# Substitutions in a minibinder against a Pedobacter protein

The target is the secretion system C-terminal sorting domain-containing protein from Pedobacter.

Target sequence: MAKLYKLIVLIIGLTAMNTAVQAQVSASNAISPSTKELIQNVGFTNYPNPAVTYTNIAYNLATRAKVNLRVVDLTGKQLAVLVKQEQAAGRQEYYWNLSKYKITSGMYILILQIDNKSYSRKVIVQ

Starting binder sequence: DDEELEEVVDEDIDRVIAMIYLLYADDDDIIIVPEDNREEGEEEAEDGEIEEYTTLAIPFRNLRTGALGTVIVIIYQN

Backbone model:
Amino acid sequence: MAKLYKLIVLIIGLTAMNTAVQAQVSASNAISPSTKELIQNVGFTNYPNPAVTYTNIAYNLATRAKVNLRVVDLTGKQLAVLVKQEQAAGRQEYYWNLSKYKITSGMYILILQIDNKSYSRKVIVQ
Amino acid sequence: DDEELEEVVDEDIDRVIAMIYLLYADDDDIIIVPEDNREEGEEEAEDGEIEEYTTLAIPFRNLRTGALGTVIVIIYQN
Repeated sequence: MAKLYKLIVLIIGLTAMNTAVQAQVSASNAISPSTKELIQNVGFTNYPNPAVTYTNIAYNLATRAKVNLRVVDLTGKQLAVLVKQEQAAGRQEYYWNLSKYKITSGMYILILQIDNKSYSRKVIVQ
Repeated sequence: DDEELEEVVDEDIDRVIAMIYLLYADDDDIIIVPEDNREEGEEEAEDGEIEEYTTLAIPFRNLRTGALGTVIVIIYQN
């Protein structure tokens, strides 16, 4: 039973790569008031970017929340989990030492998941 | 079944975000995928004669620009 969906996921993985190239992405310039407030409060950033040996990752939590901060490559493969814990409200910072993680130069994606909402930004490693 | 479908969606979030960066996002963009989009697991081709597949419409927001977007993910069940 569980096997059917997991088997399909493996097949979809290959098909989704081909079909995902066909994925339709559309954007509009509509900004809701709650989105604007979220933009101002999260402050998700990292510096330096490009990064050489390290980058400091920073963000704000409006309330105490479960945080999952992870690194994925451009195929969506998870390379590292930097933070996975509940964190108090306020400013959070994580010093990411690239030397420890065998991260080669290239483009990567930082995914900051706060509770069940995901924020992402590109990070360039040199 | 529901538990497994959620697990598939969770793994797909990282892929969806990667696809947004490959197809759309600029270097300084911050992309938000909102909390719950699993209701769109109600599949079925609109025409009814196409092969069996499930379509997910995953909304995202560009936090830097405020733009809204949608990624359509097609999952084949065969």

Every structure and binding outcome described here is a computational prediction, not a measurement.

## Trial 1

Problem: Does I32E, in the binder's first strand, compromise binding?

Solution: It doesn't; it strengthens predicted binding. Ile32 rests against target Tyr119. Glu32 keeps that contact, adds a hydrogen bond to the tyrosine and forms a salt bridge with target Lys117. These polar partners plausibly explain the gain, although the pose also shifts. This variant becomes the working design.

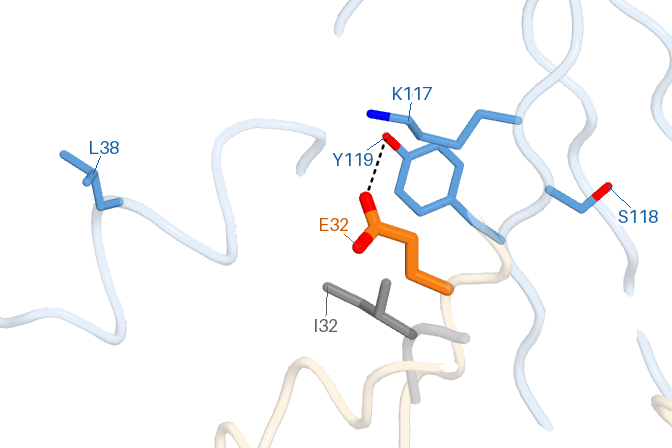
I32E beside target Lys117 and Tyr119, with the old side chain gray, the new one orange and target residues blue. Dashes in these pictures mark polar contacts in a single prediction; the description keeps to bonds found in a majority of the models.

## Trial 2

Problem: Does V8W, in the binder's first helix, damage the interface?

Solution: No, predicted binding holds. Val8 has no consistent partner on the target, and tryptophan only grazes target Lys6, so the large ring seems to find little surface to bury. The working design keeps Val8.

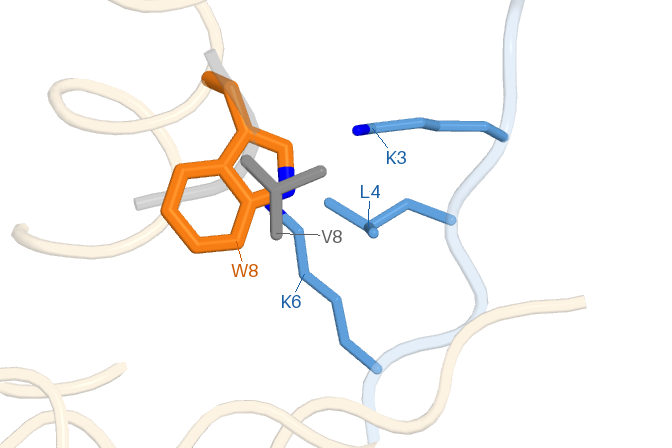
V8W with target Lys3, Leu4 and Lys6.

## Trial 3

Problem: Where does Y24S, in the binder's first helix, stand relative to the working design?

Solution: Behind it in predicted binding. Tyr24 lies against target Leu14, which the short serine hardly reaches. Binder Ile17 gains contact with target Ser120, but that apparently cannot replace an aromatic ring covering a hydrophobic side chain. Tyr24 stays.

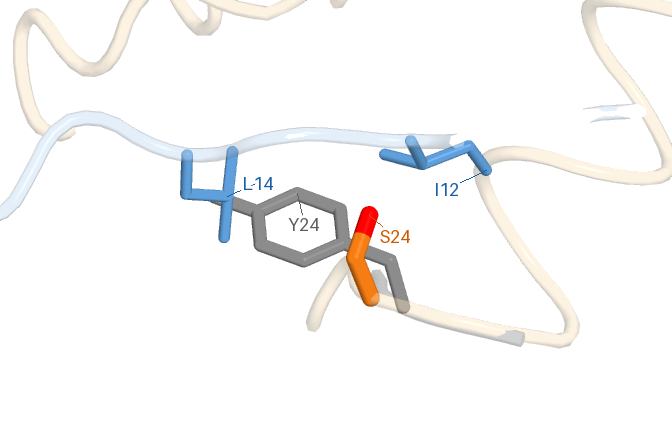
Y24S with target Ile12 and Leu14.

## Trial 4

Problem: Does the binder gain or lose affinity with L68A, in its fourth strand?

Solution: It gains predicted affinity. Leu68 brushes target Gly13, Leu14 and Met17, while alanine brushes only target Thr15. Elsewhere, binder Asp28 forms a salt bridge with target Arg121, and binder Ile30 meets target Tyr119. Binder Tyr21 trades a hydrogen bond to the target backbone at Ser120 for one at Lys122, and binder Ala18 leaves target Leu74 and Thr75. The smaller side chain may let the binder settle more favorably. L68A is carried forward.

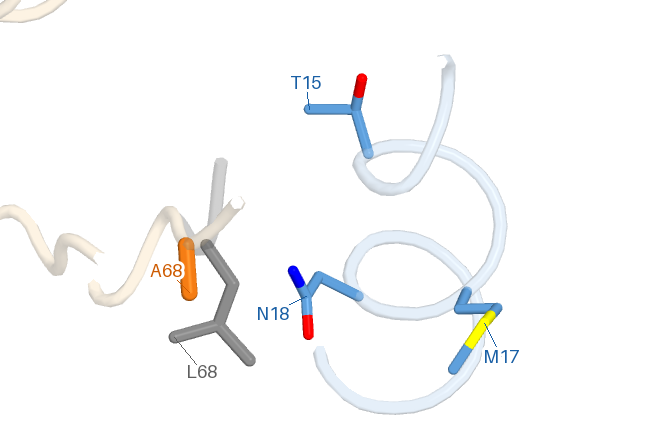
L68A with target Thr15, Met17 and Asn18.

## Trial 5

Problem: Does D12V, in the first helix, make a poorer binder than the working design?

Solution: No, it is predicted to make a better one. Asp12 lightly touches target Leu7, and valine lightly touches target Ile8. Removing a charge beside these hydrophobic residues may be what helps. Binder Arg15 also gains a hydrogen bond to target Thr75, and binder Phe60 settles against target Leu14. D12V joins the working design.

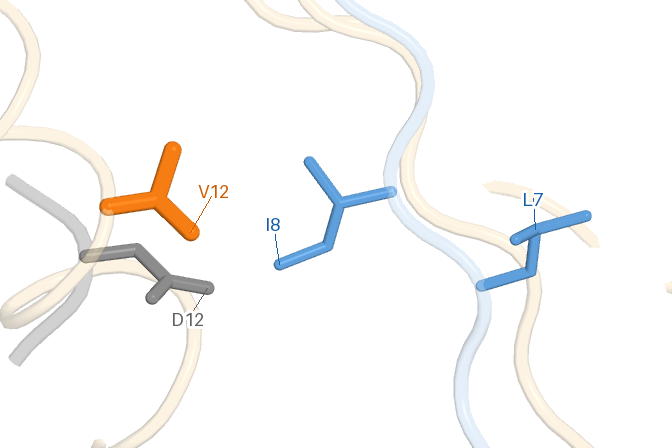
D12V with target Leu7 and Ile8.

## Trial 6

Problem: Does I75Y, in the binder's fourth strand, improve recognition of the target?

Solution: No, predicted recognition worsens. Tyrosine presses against target Leu7, which Ile75 only skims, but the pose shifts and binder Phe60 loses target Leu14. Accommodating the larger ring may cost more than the closer contact returns. Ile75 stays.

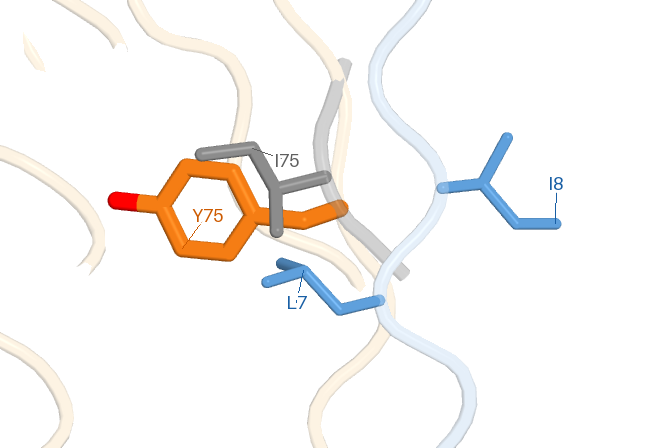
I75Y with target Leu7 and Ile8, the old binder overlaid on the new pose.

## Trial 7

Problem: Does F60V, in the binder's third strand, compromise binding?

Solution: Yes, predicted binding is severely compromised. Phe60 sits against target Leu14, which valine scarcely reaches. Binder Ala18 and Tyr21 return to earlier contacts, while binder Arg15 loses its hydrogen bond to target Thr75 and binder Asp28 its salt bridge with target Arg121. Such widespread changes suggest that the ring supports the binder's shape or seating, beyond touching one leucine. Phe60 is retained.

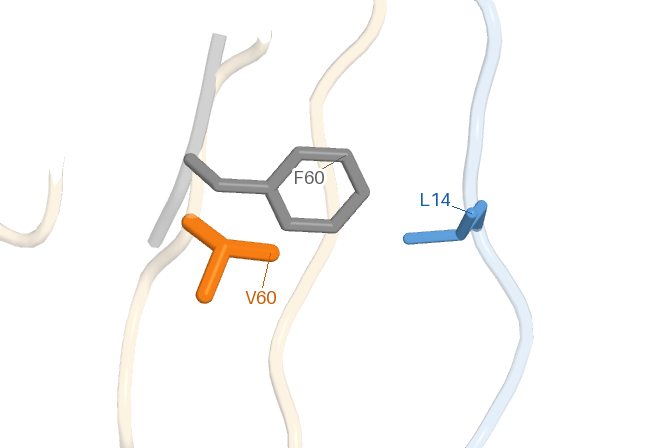
F60V with target Leu14.

## Trial 8

Problem: Does E32F, in the binder's first strand, damage the interface?

Solution: Yes, binding is expected to suffer greatly. Phenylalanine contacts target Leu38, Lys117 and Tyr119, but cannot reproduce glutamate's salt bridge to the lysine or hydrogen bond to the tyrosine. Among other changes, binder Asp28 loses its salt bridge with target Arg121. Both isoleucine and phenylalanine trail glutamate, suggesting that this site rewards polar pairing over hydrophobic bulk. Glu32 stays.

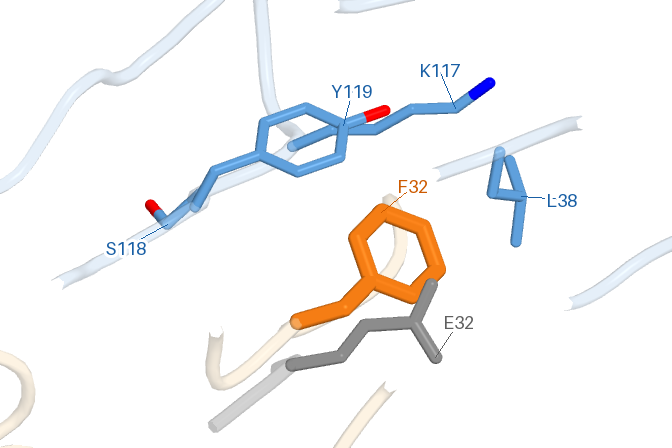
E32F with target Leu38, Lys117 and Tyr119.

## Trial 9

Problem: Where does N78E, at the binder's C-terminus, stand relative to the working design?

Solution: Level with it in predicted binding. Asn78 grazes target Leu4 and Tyr5. Glutamate leans more fully on the leucine but finds no partner for its charge, which may be why it brings no benefit. Asn78 is kept.

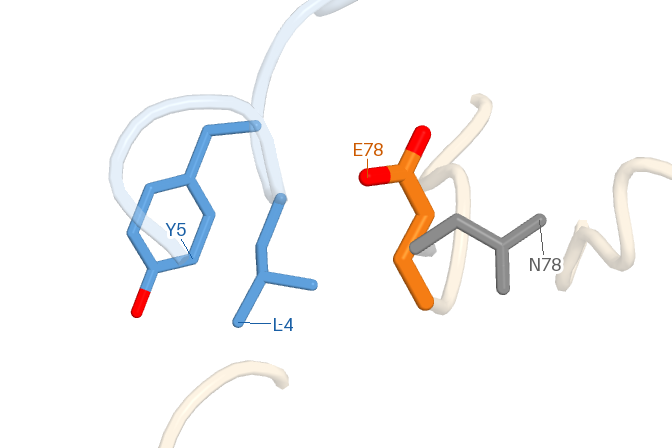
N78E with target Leu4 and Tyr5.

## Trial 10

Problem: Does the binder gain or lose affinity with L5F, in its first helix?

Solution: Neither; computed affinity is about the same. Leu5 skims target Lys6, whereas phenylalanine rests on target Tyr5. The binder's fourth strand gains contacts with target Tyr5, Leu10 and Ile12, while binder Phe60 loses target Leu14. These changes may offset one another. Leu5 stays.

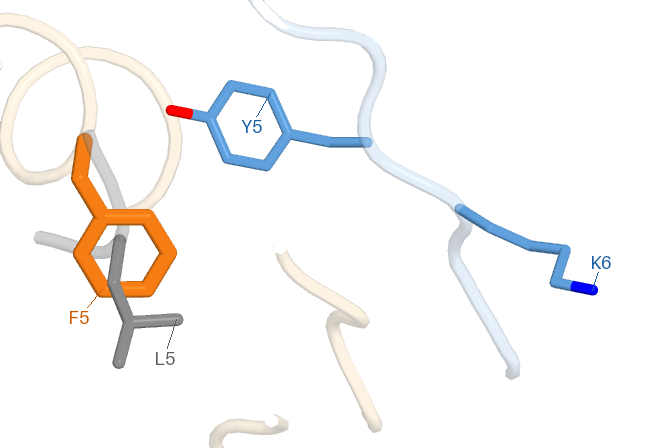
L5F with target Tyr5 and Lys6.

## Trial 11

Problem: Does T70Q, in the fourth strand, make a poorer binder than the working design?

Solution: No, it is modelled as an equivalent binder. Thr70 makes only glancing contact with target Ile12, Gly13 and Leu14, as glutamine does with target Ile11, Ile12 and Leu14. New contacts elsewhere, including binder Val73 with target Leu7, bring no clear advantage. Thr70 remains.

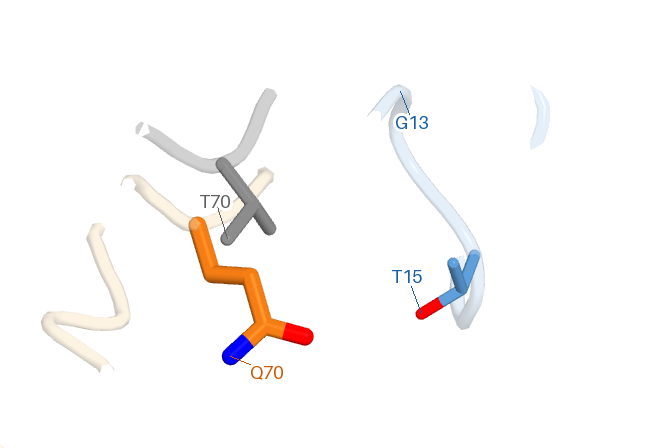
T70Q with target Gly13 and Thr15.

## Trial 12

Problem: Does G66L, in the binder's fourth strand, improve recognition of the target?

Solution: No, predicted recognition worsens sharply. Gly66 has no stable target contact, and the leucine variant cannot be placed reliably on the target, so contacts cannot explain the loss. Glycine may permit a backbone shape or close approach that leucine prevents. Gly66 stays.

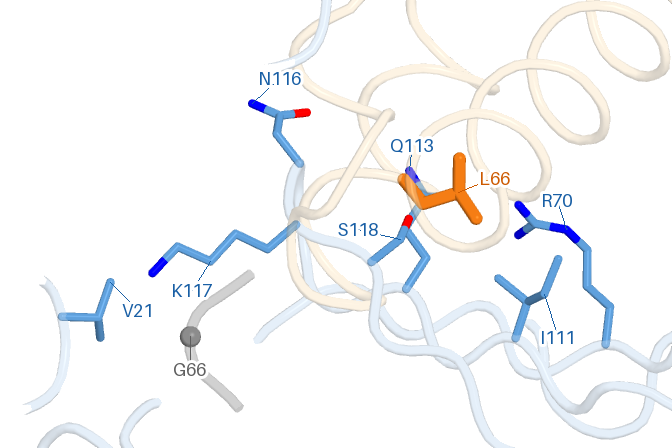
G66L overlaid on the earlier design's pose, with target residues including Val21, Arg70, Ile111 and Ser118.

## Trial 13

Problem: Does D36I, in a binder loop, compromise binding?

Solution: It doesn't; modelled binding strengthens. Neither side chain consistently touches the target, so the effect is probably indirect. Binder Thr70 gains a backbone hydrogen bond with target Ile12, and binder Ile72 and Ile75 meet target Leu10 and Tyr5, respectively. Meanwhile, binder Asp14 loses target Ile111 and binder Phe60 loses target Leu14. How the loop brings this about is unclear. D36I enters the working design.

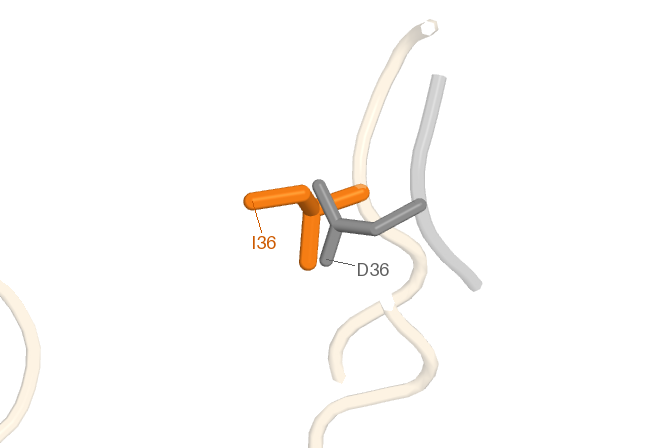
D36I, with no target residue near enough to be drawn.

## Trial 14

Problem: Does I72V, in the binder's fourth strand, damage the interface?

Solution: No, binding is expected to hold. The shorter valine gives up side-chain contact with target Leu10, but keeps the backbone hydrogen bond to it and still lies against target Ile12. Binder Asp14 also regains target Ile111. Both side chains are beta-branched and suit a strand, which may explain the tolerance. Ile72 is kept.

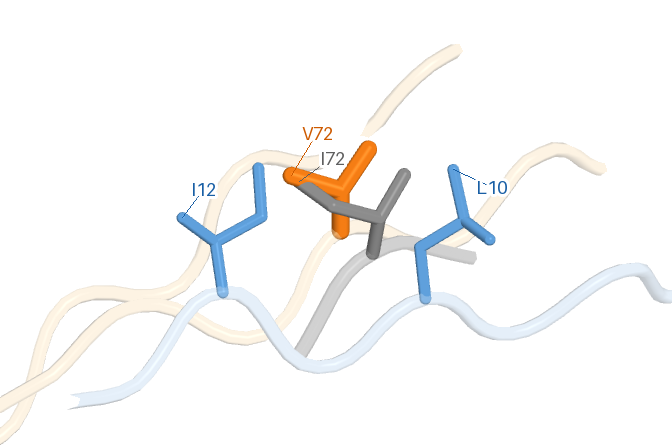
I72V with target Leu10 and Ile12.

## Trial 15

Problem: Where does T70I, in the binder's fourth strand, stand relative to the working design?

Solution: Level with it in computed binding. Isoleucine preserves threonine's backbone hydrogen bond with target Ile12 and adds side-chain contact there, while binder Leu5 engages target Tyr5. Extra hydrophobic contact seems to add little where the strands already pair. Thr70 stays.

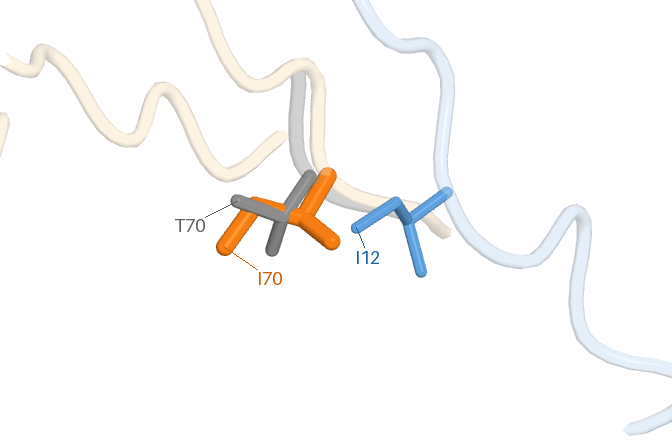
T70I with target Ile12.

## Trial 16

Problem: Does the binder gain or lose affinity with R61E, in its third strand?

Solution: Neither; predicted affinity is essentially unchanged. Arg61 just reaches target Ile39, and glutamate brushes target Lys36 without forming a salt bridge. Binder Val71 loses contact with target Ile11 at no evident cost. Tolerance of a charge reversal suggests a peripheral position. Arg61 remains.

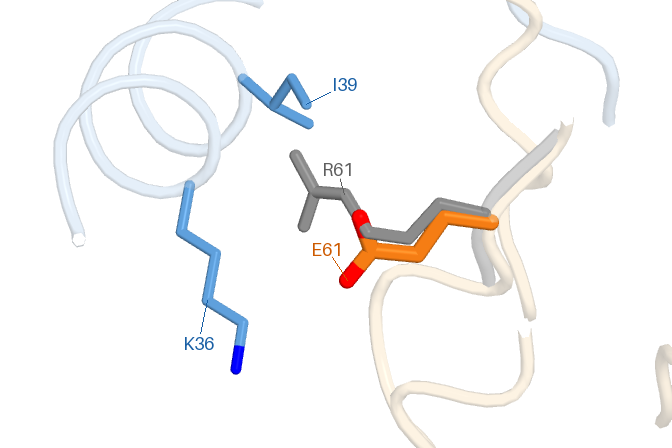
R61E with target Lys36 and Ile39.

## Trial 17

Problem: Does I31S, in the first strand, make a poorer binder than the working design?

Solution: Yes, it is predicted to make a far poorer one. Ile31 shares a backbone hydrogen bond with target Ser120, which serine reduces to a faint contact. Neighboring binder Glu32 also loses its hydrogen bond to target Tyr119. Serine has the same backbone atoms, so isoleucine's bulk and strand preference probably hold this segment in position for pairing. Ile31 is retained.

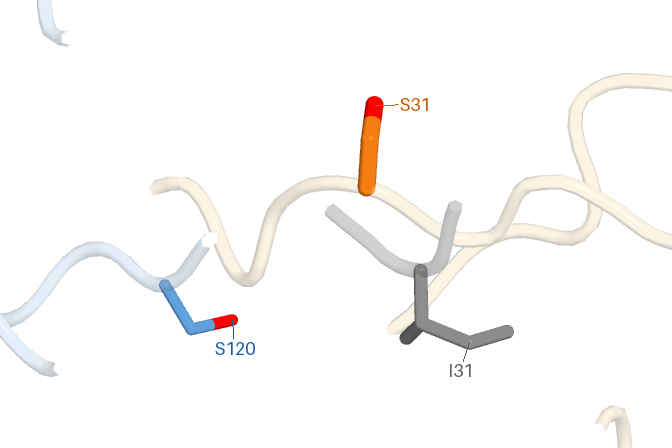
I31S with target Ser120, the old binder overlaid on the new pose.

## Trial 18

Problem: Does T70Q improve recognition now that the working design carries D36I?

Solution: No; predicted recognition is unaffected. Glutamine keeps the backbone hydrogen bond that Thr70 now makes with target Ile12. Binder Asp14 gains target Ile111, while binder Leu63 loses target Ile39. Threonine, isoleucine and glutamine fare alike, suggesting that the side chain matters little here. Thr70 stays.

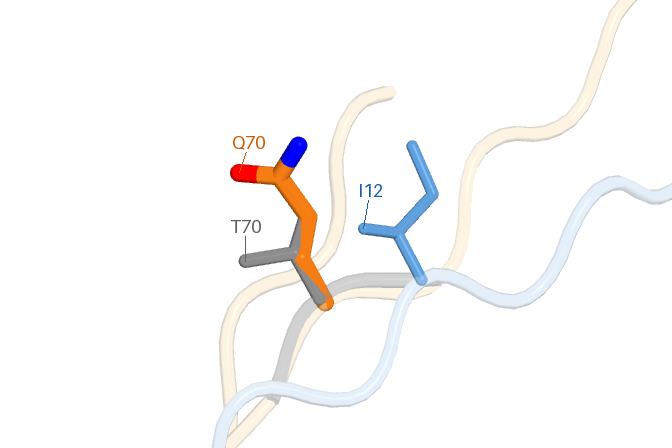
T70Q with target Ile12.

## Trial 19

Problem: Does A68E, in the binder's fourth strand, compromise binding?

Solution: No, predicted binding is intact. Ala68 grazes target Gly13 and Met17, and glutamate grazes target Gly13 and Thr15. Since this longer side chain is tolerated, size alone is unlikely to explain alanine's advantage over leucine; leucine's branching or hydrophobicity may be the drawback. Ala68 is kept.

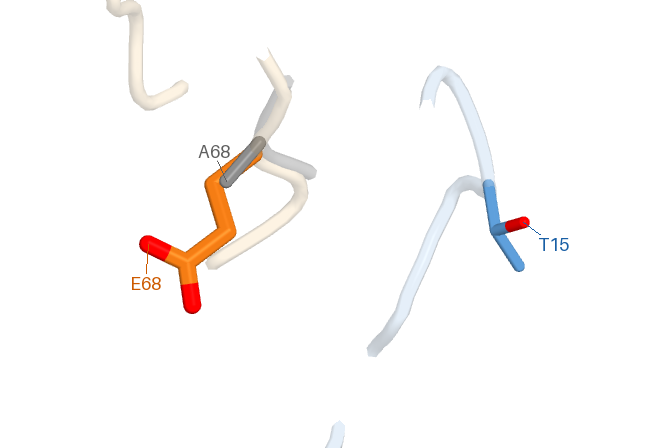
A68E with target Thr15.

## The final design and what the target wants

The best design carries D12V/I32E/D36I/L68A. Its predicted binding is far better than that of the start, and its interface is modelled with confidence.

Final binder sequence: DDEELEEVVDEVIDRVIAMIYLLYADDDDIIEVPEINREEGEEEAEDGEIEEYTTLAIPFRNLRTGAAGTVIVIIYQN

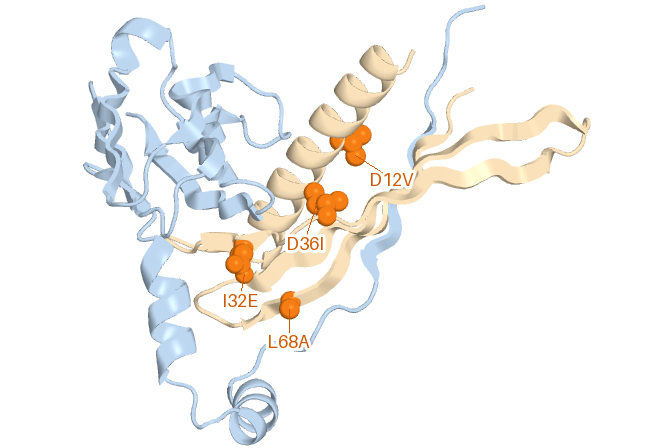
The final complex, with the target pale blue, the binder pale orange and the side chains of D12V/I32E/D36I/L68A as orange spheres.

The predictions favor a binder that pairs backbones with two stretches of the target. Binder Ile31 and Val33 pair with target Ser120 and Ser118, while binder Thr70, Ile72, Ile74 and Tyr76 pair with target Ile12, Leu10, Ile8 and Lys6. Binder Tyr21 lies against target Ile109 and Ser120 through Lys122, and binder Asp14 and Asp28 form salt bridges with target Arg70 and Arg121, although these three binder positions are untested.

Among binder side chains, the predictions favor a strand-forming hydrophobic residue at 31 and glutamate at 32, facing target Lys117 and Tyr119. They also favor aromatic rings at 24 and 60, the first covering target Leu14 and the second perhaps supporting the fold. Hydrophobic residues do better than aspartate at 12 and 36, glycine suits 66, and alanine or glutamate suits 68. Binder positions 5, 8, 61, 70, 72 and 78 tolerate the substitutions tried.

The predictions argue against serine at binder positions 24 or 31, valine at 60, hydrophobic residues at 32, leucine at 66 or 68, and tyrosine at 75. Overall, they favor preserving strand pairing and matched charges over simply adding contact.